Substitutions in a nanobody directed at a Bacillota association domain

The surface covered by the nanobody lay on a Bacillota protein with a protein kinase II-like association domain. It comprised a largely polar loop, one face of the helix that follows it, and another loop bearing phenylalanine and glutamate. All structures were generated by modelling, and the effects on binding were predicted from them rather than measured.

Target sequence: MNQAQIIACEERLRKAMLSSNVEVLNELIADDLLFVNQSGQIISKEADIEVHRSGNLKITKIDILEQKIRQMEKSAVTVTRVSISGTFGTESFVGELCYTRVWEYRMGNWKVVSAHCSTVT

Starting nanobody: EVQLVESGGGLVQPGGSLTLSCAASGFPFSFARMAWYRQAPGKKRELVAGISYDGITNYMDSVKGRFTISRDNAKNSVYLQMNSLRAEDTAVYYCAAQFVGGGGREYWGQGTLVTVSS

In silico complex, binder last:
């Protein structure tokens, strides 16, 4: 099984997060998303997209430090450790985060169906 | 700068009630998890109650049914209604916030003292 599709999906997601491209985020994220952010909150797709649409989250850098992929029949798990910076409201941040994402192949497209984000330091 | 300012602490008799308030500024309040912690002398700080950005609450067992956490996003405020107070509730109560963009760290207020005593 070639992992190139999942790597491309992760890259497309990274770029959409950097540009707050809500149209691409809407395409890549499943409507039934289960996401736990770095503060332990369970975040719906609608809330995740709204933080970008509202301009309250502006990510200025996402550099991939490490990425591991386990692909299964119609799903894949990615673990992506990143260096990230940006602003939340007027508060600047810089840090290192680790995302576990579950991708599922649905009707011709890969979608993120679950994710967990934790801080690394 | 993130600021969390608690108020409403004081001396109250056992069985009484008290409402704590926390005024928040310096971050998008409606996207943050808010919480109340407490610390009694000689004890570890413990989570009392939390409330997610969308209003889902959680409580430590010993306060369940007696305390209610709530938030008002229009006023950037979080509250702790404390009923049926007991001597064991005596502590300094701290407001805390966690949000996206803070690198996962928690921000804390200065605390407000609650004393339950005859």
């Amino acid at each position: 099984m070639n992992q190139a599709q999942i790597i491309a999906c992760e890259e497309r997601l990274r770029k959409a997060m950097l540009s707050s491209n809500v149209e691409v985020l809407n395409e890549l994220i499943a409507d039934d998303l289960l996401f736990v952010n770095q503060s332990g909150q369970i975040i719906s797709k609608e809330a995740d997209i709204e933080v970008h649409r509202s301009g309250n989250l502006k990510i200025t850098k996402i550099d991939i430090l490490e990425q591991k992929i386990r692909q299964m029949e119609k799903s894949a798990v990615t673990v992506t450790r990143v260096s990230i910076s940006g602003t939340f409201g007027t508060e600047s941040f810089v840090g290192e985060l680790c995302y576990t994402r579950v991708w599922e192949y649905r009707m011709g497209n890969w979608k993120v169906v679950s994710a967990h984000c934790s801080t690394v330091t | 700068e993130v600021q969390l300012v608690e108020s409403g602490g004081g001396l109250v008799q056992p069985g009484g009630s008290l409402t704590l308030s926390c005024a928040a500024s310096g971050f998008p309040f409606s996207f943050a998890r808010m919480a109340w912690y407490r610390q009694a002398p000689g004890k570890k700080r413990e989570l009392v109650a939390g409330i997610s950005y969308d209003g889902i609450t959680n409580y430590m067992d010993s306060v369940k049914g007696r305390f209610t956490i709530s938030r008002d996003n229009a006023k950037n405020s979080v509250y702790l209604q404390m009923n049926s107070l007991r001597a064991e509730d005596t502590a300094v109560y701290y407001c805390a916030a966690q949000f996206v963009g803070g690198g996962g760290r928690e921000y804390w207020g200065q605390g407000t003292l609650v004393t339950v005593s005859s």

Residues were numbered sequentially along each chain, without an antibody scheme. At the start, the binder's first recognition loop, CDR1, met the target through Pro28, Phe31 and Arg33, while CDR2 supplied Tyr53 and CDR3 supplied Gln98, Phe99 and Val100.

1. The first design put alanine in place of Gly103 in CDR3 and was predicted to bind better than the start. Glycine had only grazed target Thr119, whereas the new methyl group rested on target Phe93, plausibly burying some apolar surface. Binder Val100 and Gly102 gained backbone hydrogen bonds to target Asn37 and Gln38, respectively, although binder Tyr53 lost hold of target Gln41. This design became the running best.

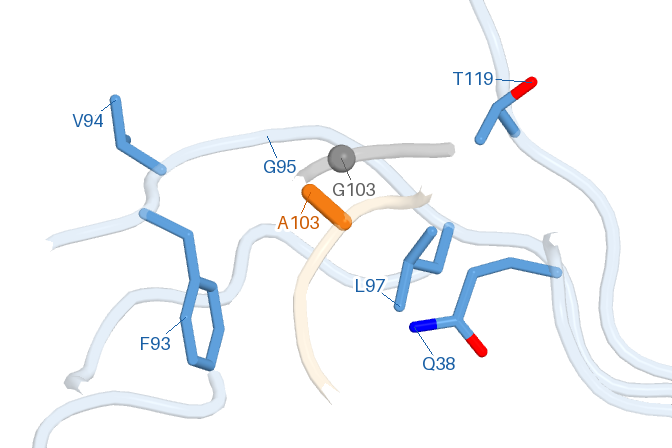
Alanine (orange) in place of Gly103 (gray), with target residues including Gln38, Phe93 and Thr119 in blue. Here and below, any dashes link polar atoms that lie close in one sampled model; the discussion ignores those that don't recur across predictions.

2. Leucine in place of Phe31 in CDR1 probably made a worse binder. The ring had lain against target Glu50, Val51, Asn56 and Phe88, spanning the helix and neighbouring loops. The variant could not be placed reliably, so a need for that broad, flat side chain remained an inference.

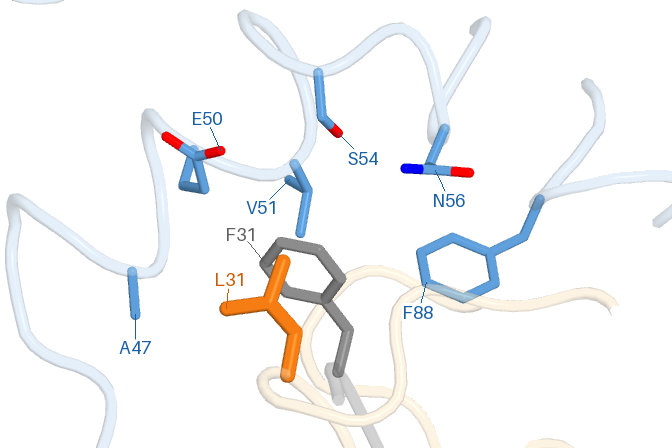
Leucine in place of Phe31, with target Glu50, Val51, Asn56 and Phe88.

3. Against the running best, tyrosine in place of Phe99 in CDR3 was computed to be unfavourable for binding. Phenylalanine had touched target Phe88 and Glu91. Tyrosine kept only the former contact, and its backbone hydrogen bond moved from target Gln41 to Ser39. The added hydroxyl may have shifted the residue without finding a partner of its own.

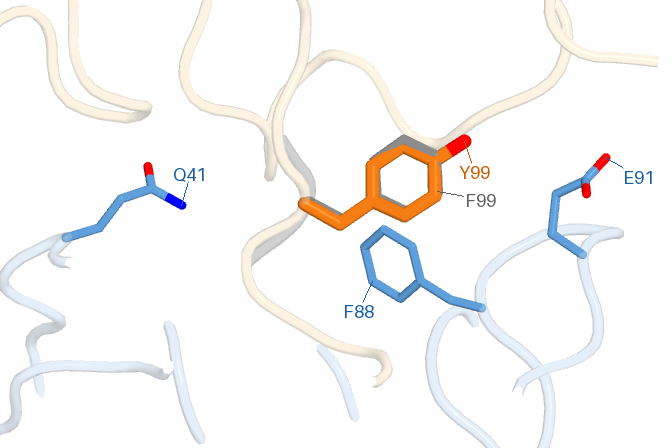
Tyrosine in place of Phe99, with target Gln41, Phe88 and Glu91.

4. With leucine in place of Val100 in CDR3, the nanobody was expected to bind more tightly than the running best. Leucine preserved valine's backbone hydrogen bond to target Asn37 and its contact with Ile43, adding a backbone bond to target Gln38 and reaching Val51 on the helix. One more carbon apparently let it span two aliphatic target side chains. The substitution was carried forward with Ala103.

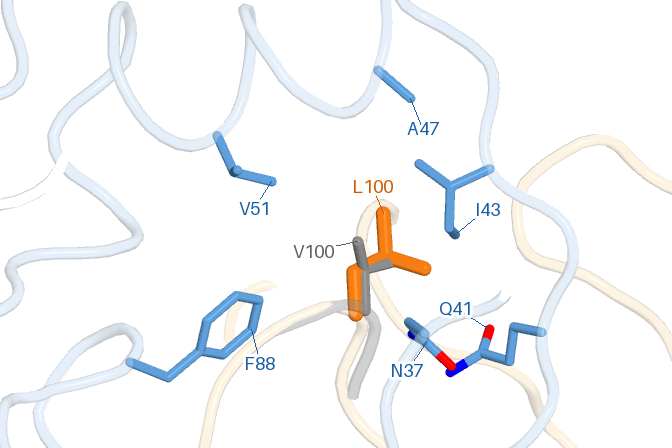
Leucine in place of Val100, with target Asn37, Ile43 and Val51.

5. Lysine in place of Phe99 was examined next, and the prediction was enhanced binding. Like the ring before it, lysine lay against target Phe88, but it also formed a salt bridge with target Glu91. A hydrocarbon stem ending in a positive charge seemed well matched to this aromatic and acidic pair. The backbone bonding to target Gln38 passed from binder residues 100–102 to Lys99, while binder Phe27 reached target Phe88 and binder Ala103 reached target Leu97. Lys99 joined the running best.

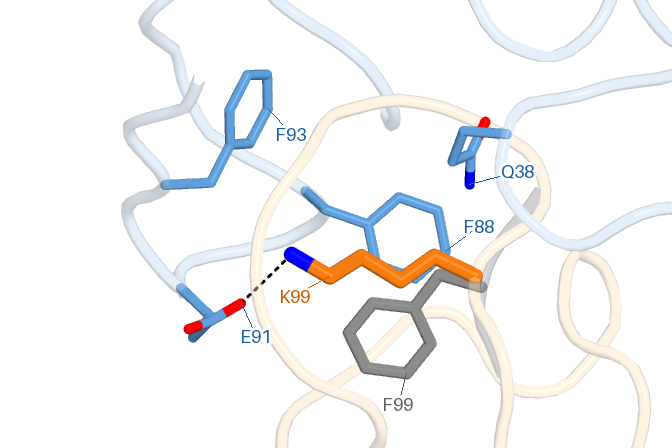
Lysine in place of Phe99, with target Gln38, Phe88 and Glu91.

6. Leucine in place of Gly101 in CDR3 was predicted to make a far worse binder. Glycine had brushed target Gln38, Leu57 and Phe88. Leucine settled against Leu57, but binder Leu100 parted from target Val51 and binder Phe27 from target Phe88. Accommodating the apolar side chain may have disturbed more useful packing elsewhere.

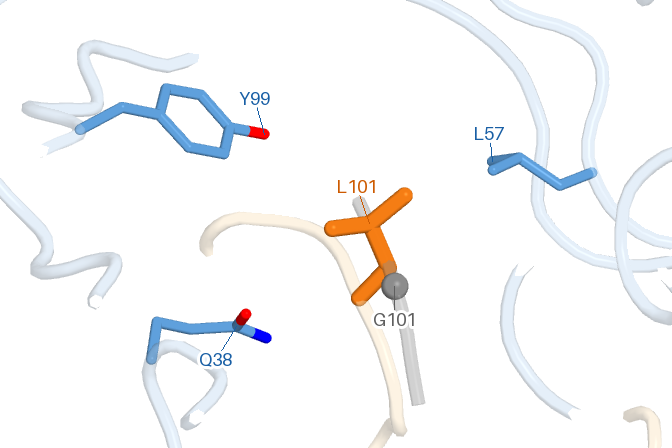
Leucine in place of Gly101, with target Gln38, Leu57 and Tyr99.

7. The computed effect of phenylalanine in place of Leu100 was negative for binding. The ring retained leucine's contacts and added target Ala47, Asp48 and Phe88, while binder Ala103 lost target Phe93. Since leucine had also outperformed valine, the site appeared to suit an intermediate size, long enough to reach target Val51 without displacing the rest of CDR3.

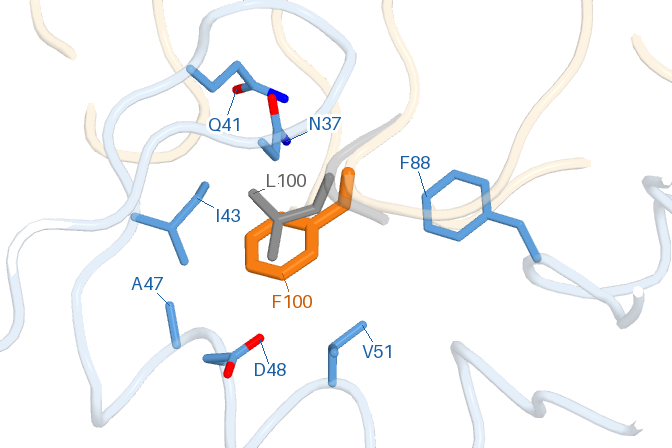
Phenylalanine in place of Leu100, with target Ile43, Ala47, Asp48, Val51 and Phe88.

8. The design with phenylalanine in place of Ala103 was expected to bind much more weakly than the running best. Alanine by then sat against target Phe93, Gly95 and Leu97, and the ring extended this patch to Ile84, Val94, Glu96 and Thr119. However, binder Phe27 and Leu100 lost target Phe88 and Val51, respectively, suggesting that the bulk altered how the nanobody was seated.

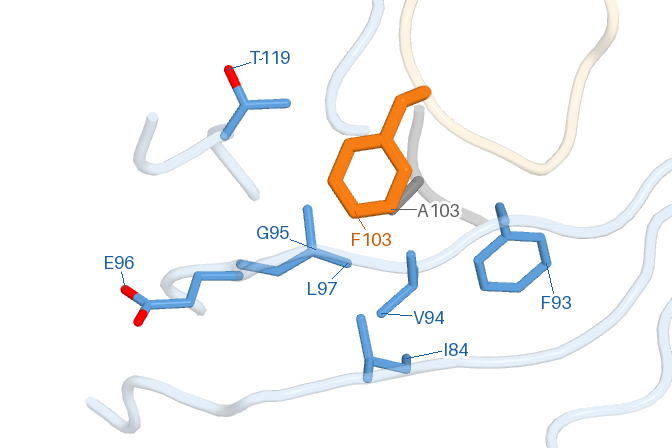
Phenylalanine in place of Ala103, with target Ile84, Phe93, Gly95, Leu97 and Thr119.

9. For tryptophan in place of Ala103, the prediction was greatly reduced binding. The indole kept target Phe93 and Leu97 but exchanged Gly95 for Gln38. The same Phe27 and Leu100 contacts disappeared from the binder, along with the packing of its Tyr107 against target Glu91. Together, the variants at this position implied that a methyl group fitted comfortably and an aromatic ring did not.

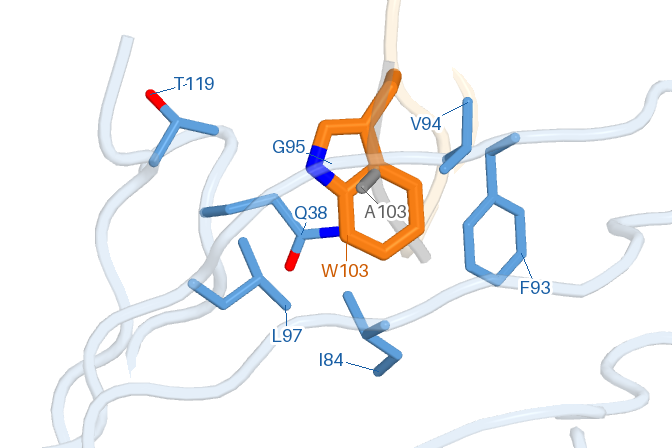
Tryptophan in place of Ala103, with target Gln38, Phe93 and Leu97.

10. Lysine in place of Tyr107, at the end of CDR3, probably gave a poorer binder. Tyrosine had rested on target Phe88 and Glu91 and hydrogen-bonded to the latter. Lysine offered only a salt bridge to Glu91, and binder Phe27 and Lys99 also withdrew from target Phe88. With Lys99 already paired to that glutamate, a second charge perhaps could not repay the lost packing.

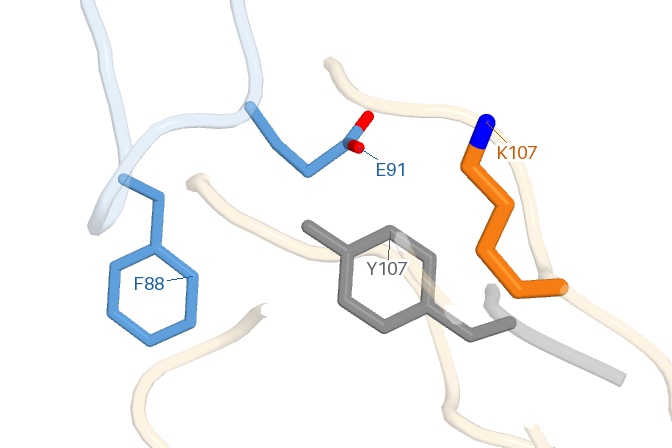
Lysine in place of Tyr107, with target Phe88 and Glu91.

11. Relative to the running best, valine in place of Phe31 was computed to be strongly unfavourable for binding. No dependable pose showed what became of the ring's contacts with target Glu50, Val51, Asn56 and Phe88. As with leucine, hydrophobic character alone seemed insufficient, and the shorter valine presumably covered still less of this patch.

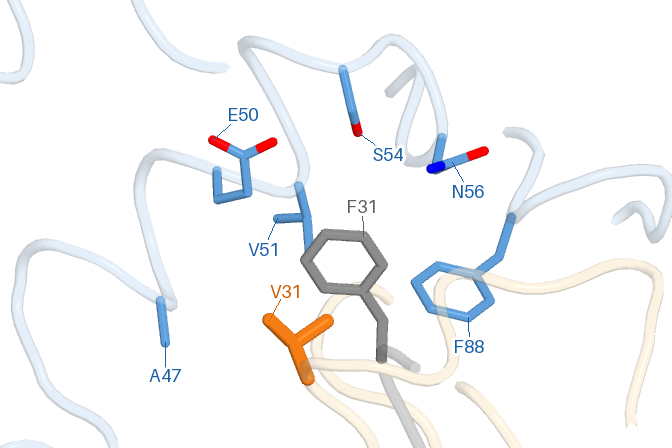
Valine in place of Phe31, with target Glu50, Val51, Asn56 and Phe88.

12. With glutamine in place of Gly101, binding was expected to be about as tight as in the running best. Where glycine had made only glancing contacts, glutamine lay against target Leu57 and hydrogen-bonded to target Asp48. Binder Gly102 gained a backbone bond to target Gln38, but binder Tyr107 lost its bond to target Glu91. These changes may have cancelled out, and glycine was retained.

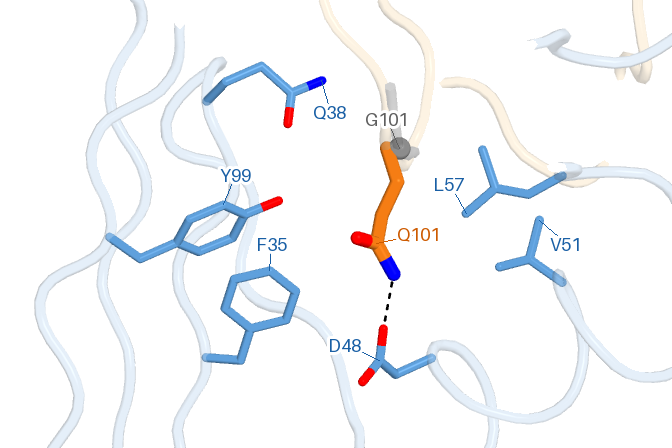
Glutamine in place of Gly101, with target Gln38, Asp48 and Leu57.

13. The next design carried valine in place of Gly101 and was predicted to bind far less well. Valine found no stable partner where glycine had skimmed the surface, and binder Phe27 and Ala103 lost target Phe88 and Phe93, respectively. Branching next to the backbone may have restricted a loop shape that glycine allowed.

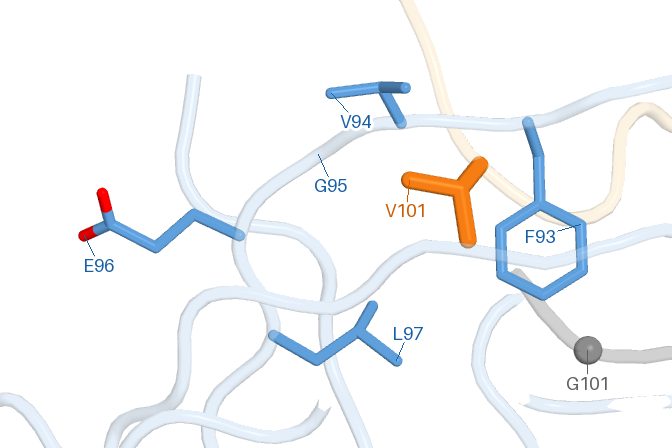
Valine in place of Gly101, with the old binder laid onto the new pose beside target Phe93, Gly95 and Leu97.

14. Isoleucine in place of Pro28 in CDR1 was predicted to yield a much poorer binder. Proline had nestled against target Asn56, Phe88 and Gly89, and its ring may have both fitted that surface and stiffened the loop. The variant's placement was too uncertain to test either explanation.

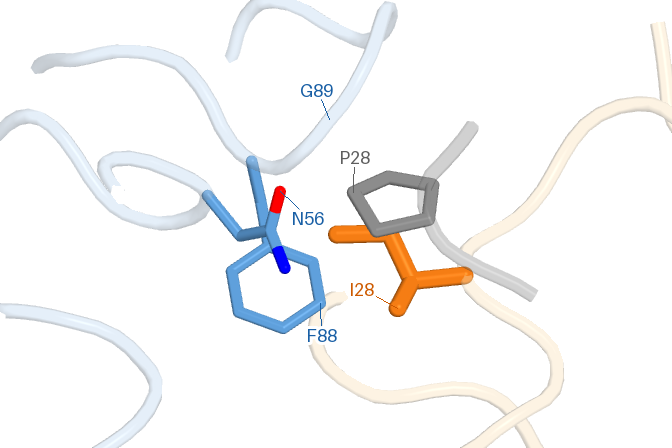
Isoleucine in place of Pro28, with target Asn56, Phe88 and Gly89.

15. The computed outcome of lysine in place of Tyr53 in CDR2 was sharply negative for binding. Tyrosine had covered target Ile43 and Ala47 and hydrogen-bonded to the backbone of target Ser44. A flexible, charged chain would plausibly struggle to do both, although no trustworthy pose was available to show this.

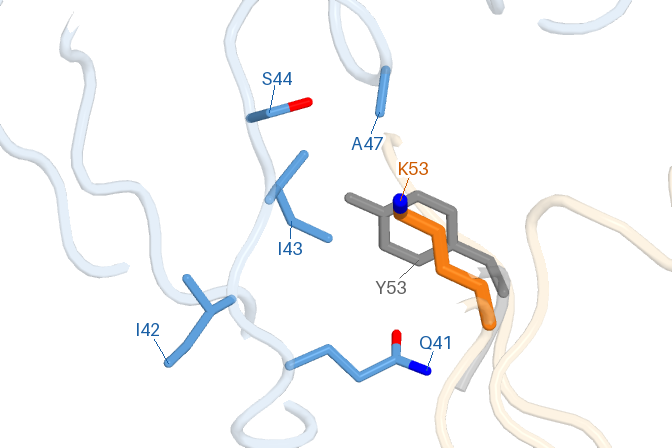
Lysine in place of Tyr53, with target Ile43, Ser44 and Ala47.

16. Threonine in place of Gly101 was expected to weaken binding relative to the running best. It replaced glycine's faint contacts with packing against target Val51, Leu57 and Phe88, but binder Leu100 lost target Val51 and binder Ala103 lost target Phe93. The penalty was smaller than for valine or leucine, and glutamine had been neutral, so polarity seemed to make a side chain more tolerable here.

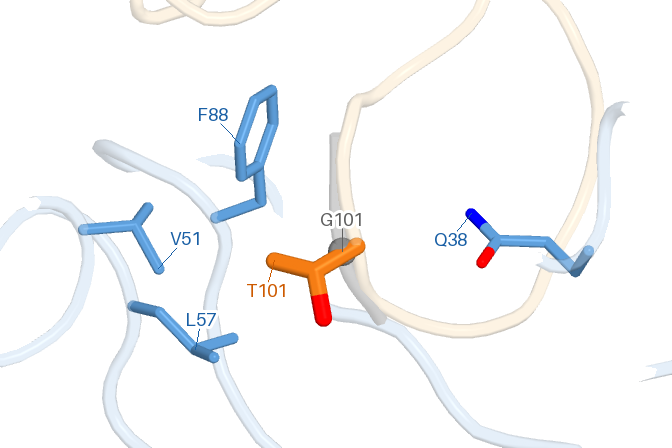
Threonine in place of Gly101, with target Val51, Leu57 and Phe88.

17. When serine was modelled in place of Arg33 in CDR1, the prediction was a large loss of binding. Both residues touched target Gln41, and serine even added a hydrogen bond to it, so the local contacts did not explain the result. Binder Phe27 and Ala103 separated from target Phe88 and Phe93, hinting at a wider rearrangement.

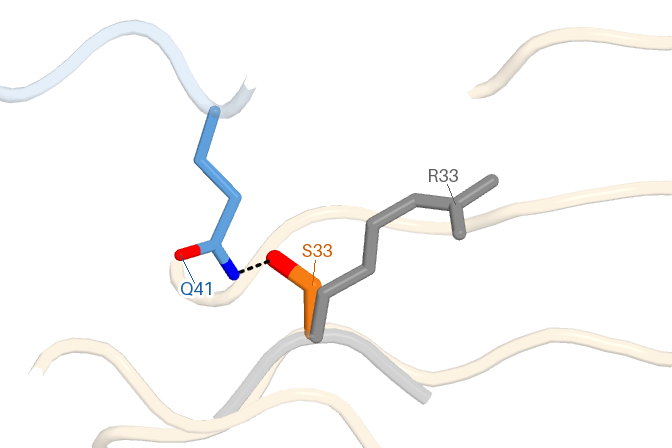
Serine in place of Arg33, with target Gln41.

18. Arginine in place of Gly102 in CDR3 probably produced a worse binder. Glycine had scarcely engaged the target, whereas arginine formed a salt bridge with target Asp48 and lay along Leu57, Ile84, Phe93 and Leu97. Contacts around the polar loop were reshuffled, with binder Tyr53 trading its bond to target Ser44 for one to Gln41, and binder Phe27 left target Phe88. Fitting the long side chain may have cost more than it returned.

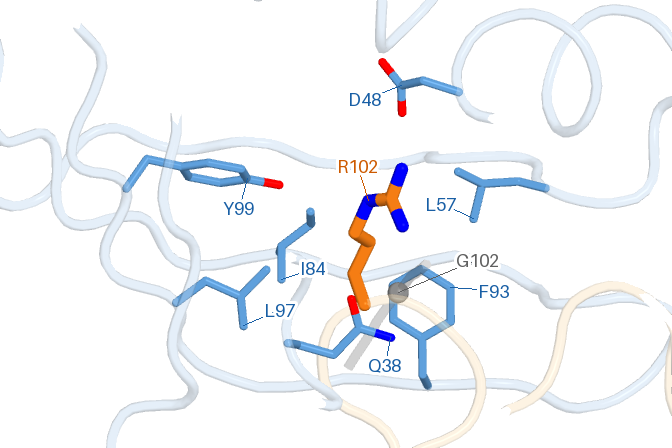
Arginine in place of Gly102, with target Asp48, Leu57, Ile84, Phe93 and Leu97.

19. Compared with the running best, glutamine in place of Leu100 had a negative computed effect on binding. It preserved the contacts with target Asn37, Ile43 and Val51 and added a hydrogen bond to the backbone of target Ala47, while binder Ala103 lost target Phe93. That bond perhaps failed to offset the cost of taking an amide out of water and setting it beside aliphatic residues.

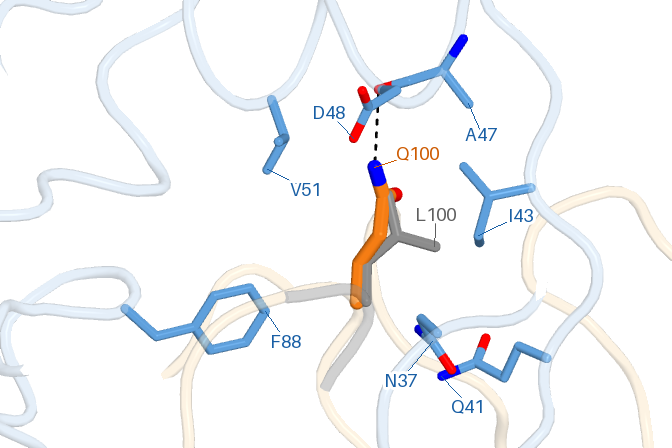
Glutamine in place of Leu100, with target Asn37, Ile43, Ala47 and Val51.

The best design overall was design 5, which combined lysine in place of Phe99, leucine in place of Val100 and alanine in place of Gly103. It was predicted to bind far better than the start, and its interface was modelled with moderate confidence.

Final nanobody: EVQLVESGGGLVQPGGSLTLSCAASGFPFSFARMAWYRQAPGKKRELVAGISYDGITNYMDSVKGRFTISRDNAKNSVYLQMNSLRAEDTAVYYCAAQKLGGAGREYWGQGTLVTVSS

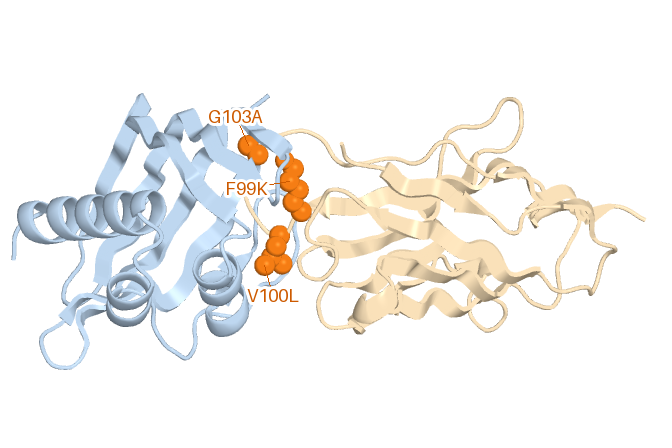
The whole final complex, with the target in pale blue, the binder in pale orange and the substituted Lys99, Leu100 and Ala103 side chains as orange spheres.

The predictions favoured a CDR3 with side chains closely matched to three patches. Position 99 was best served by lysine, which both covered target Phe88 and paired with Glu91. Position 100 suited a medium aliphatic residue spanning target Ile43 and Val51, and position 103 a methyl group against target Phe93, Gly95 and Leu97. Backbone hydrogen bonds tied this loop to target Asn37, Gln38 and Gln41. Around it, the predictions favoured keeping binder Pro28 and the aromatic Phe31 and Tyr107 against target Phe88, binder Tyr53 over target Ile43 and Ala47, and binder Arg33 beside target Gln41.

They disfavoured aromatic bulk at binder positions 100 and 103, an amide at 100, arginine at 102, and leucine, valine or threonine at 101, where only glutamine matched glycine. Added contacts or salt bridges were a poor guide on their own, because designs that gained them often surrendered existing packing against target Val51, Phe88 or Phe93.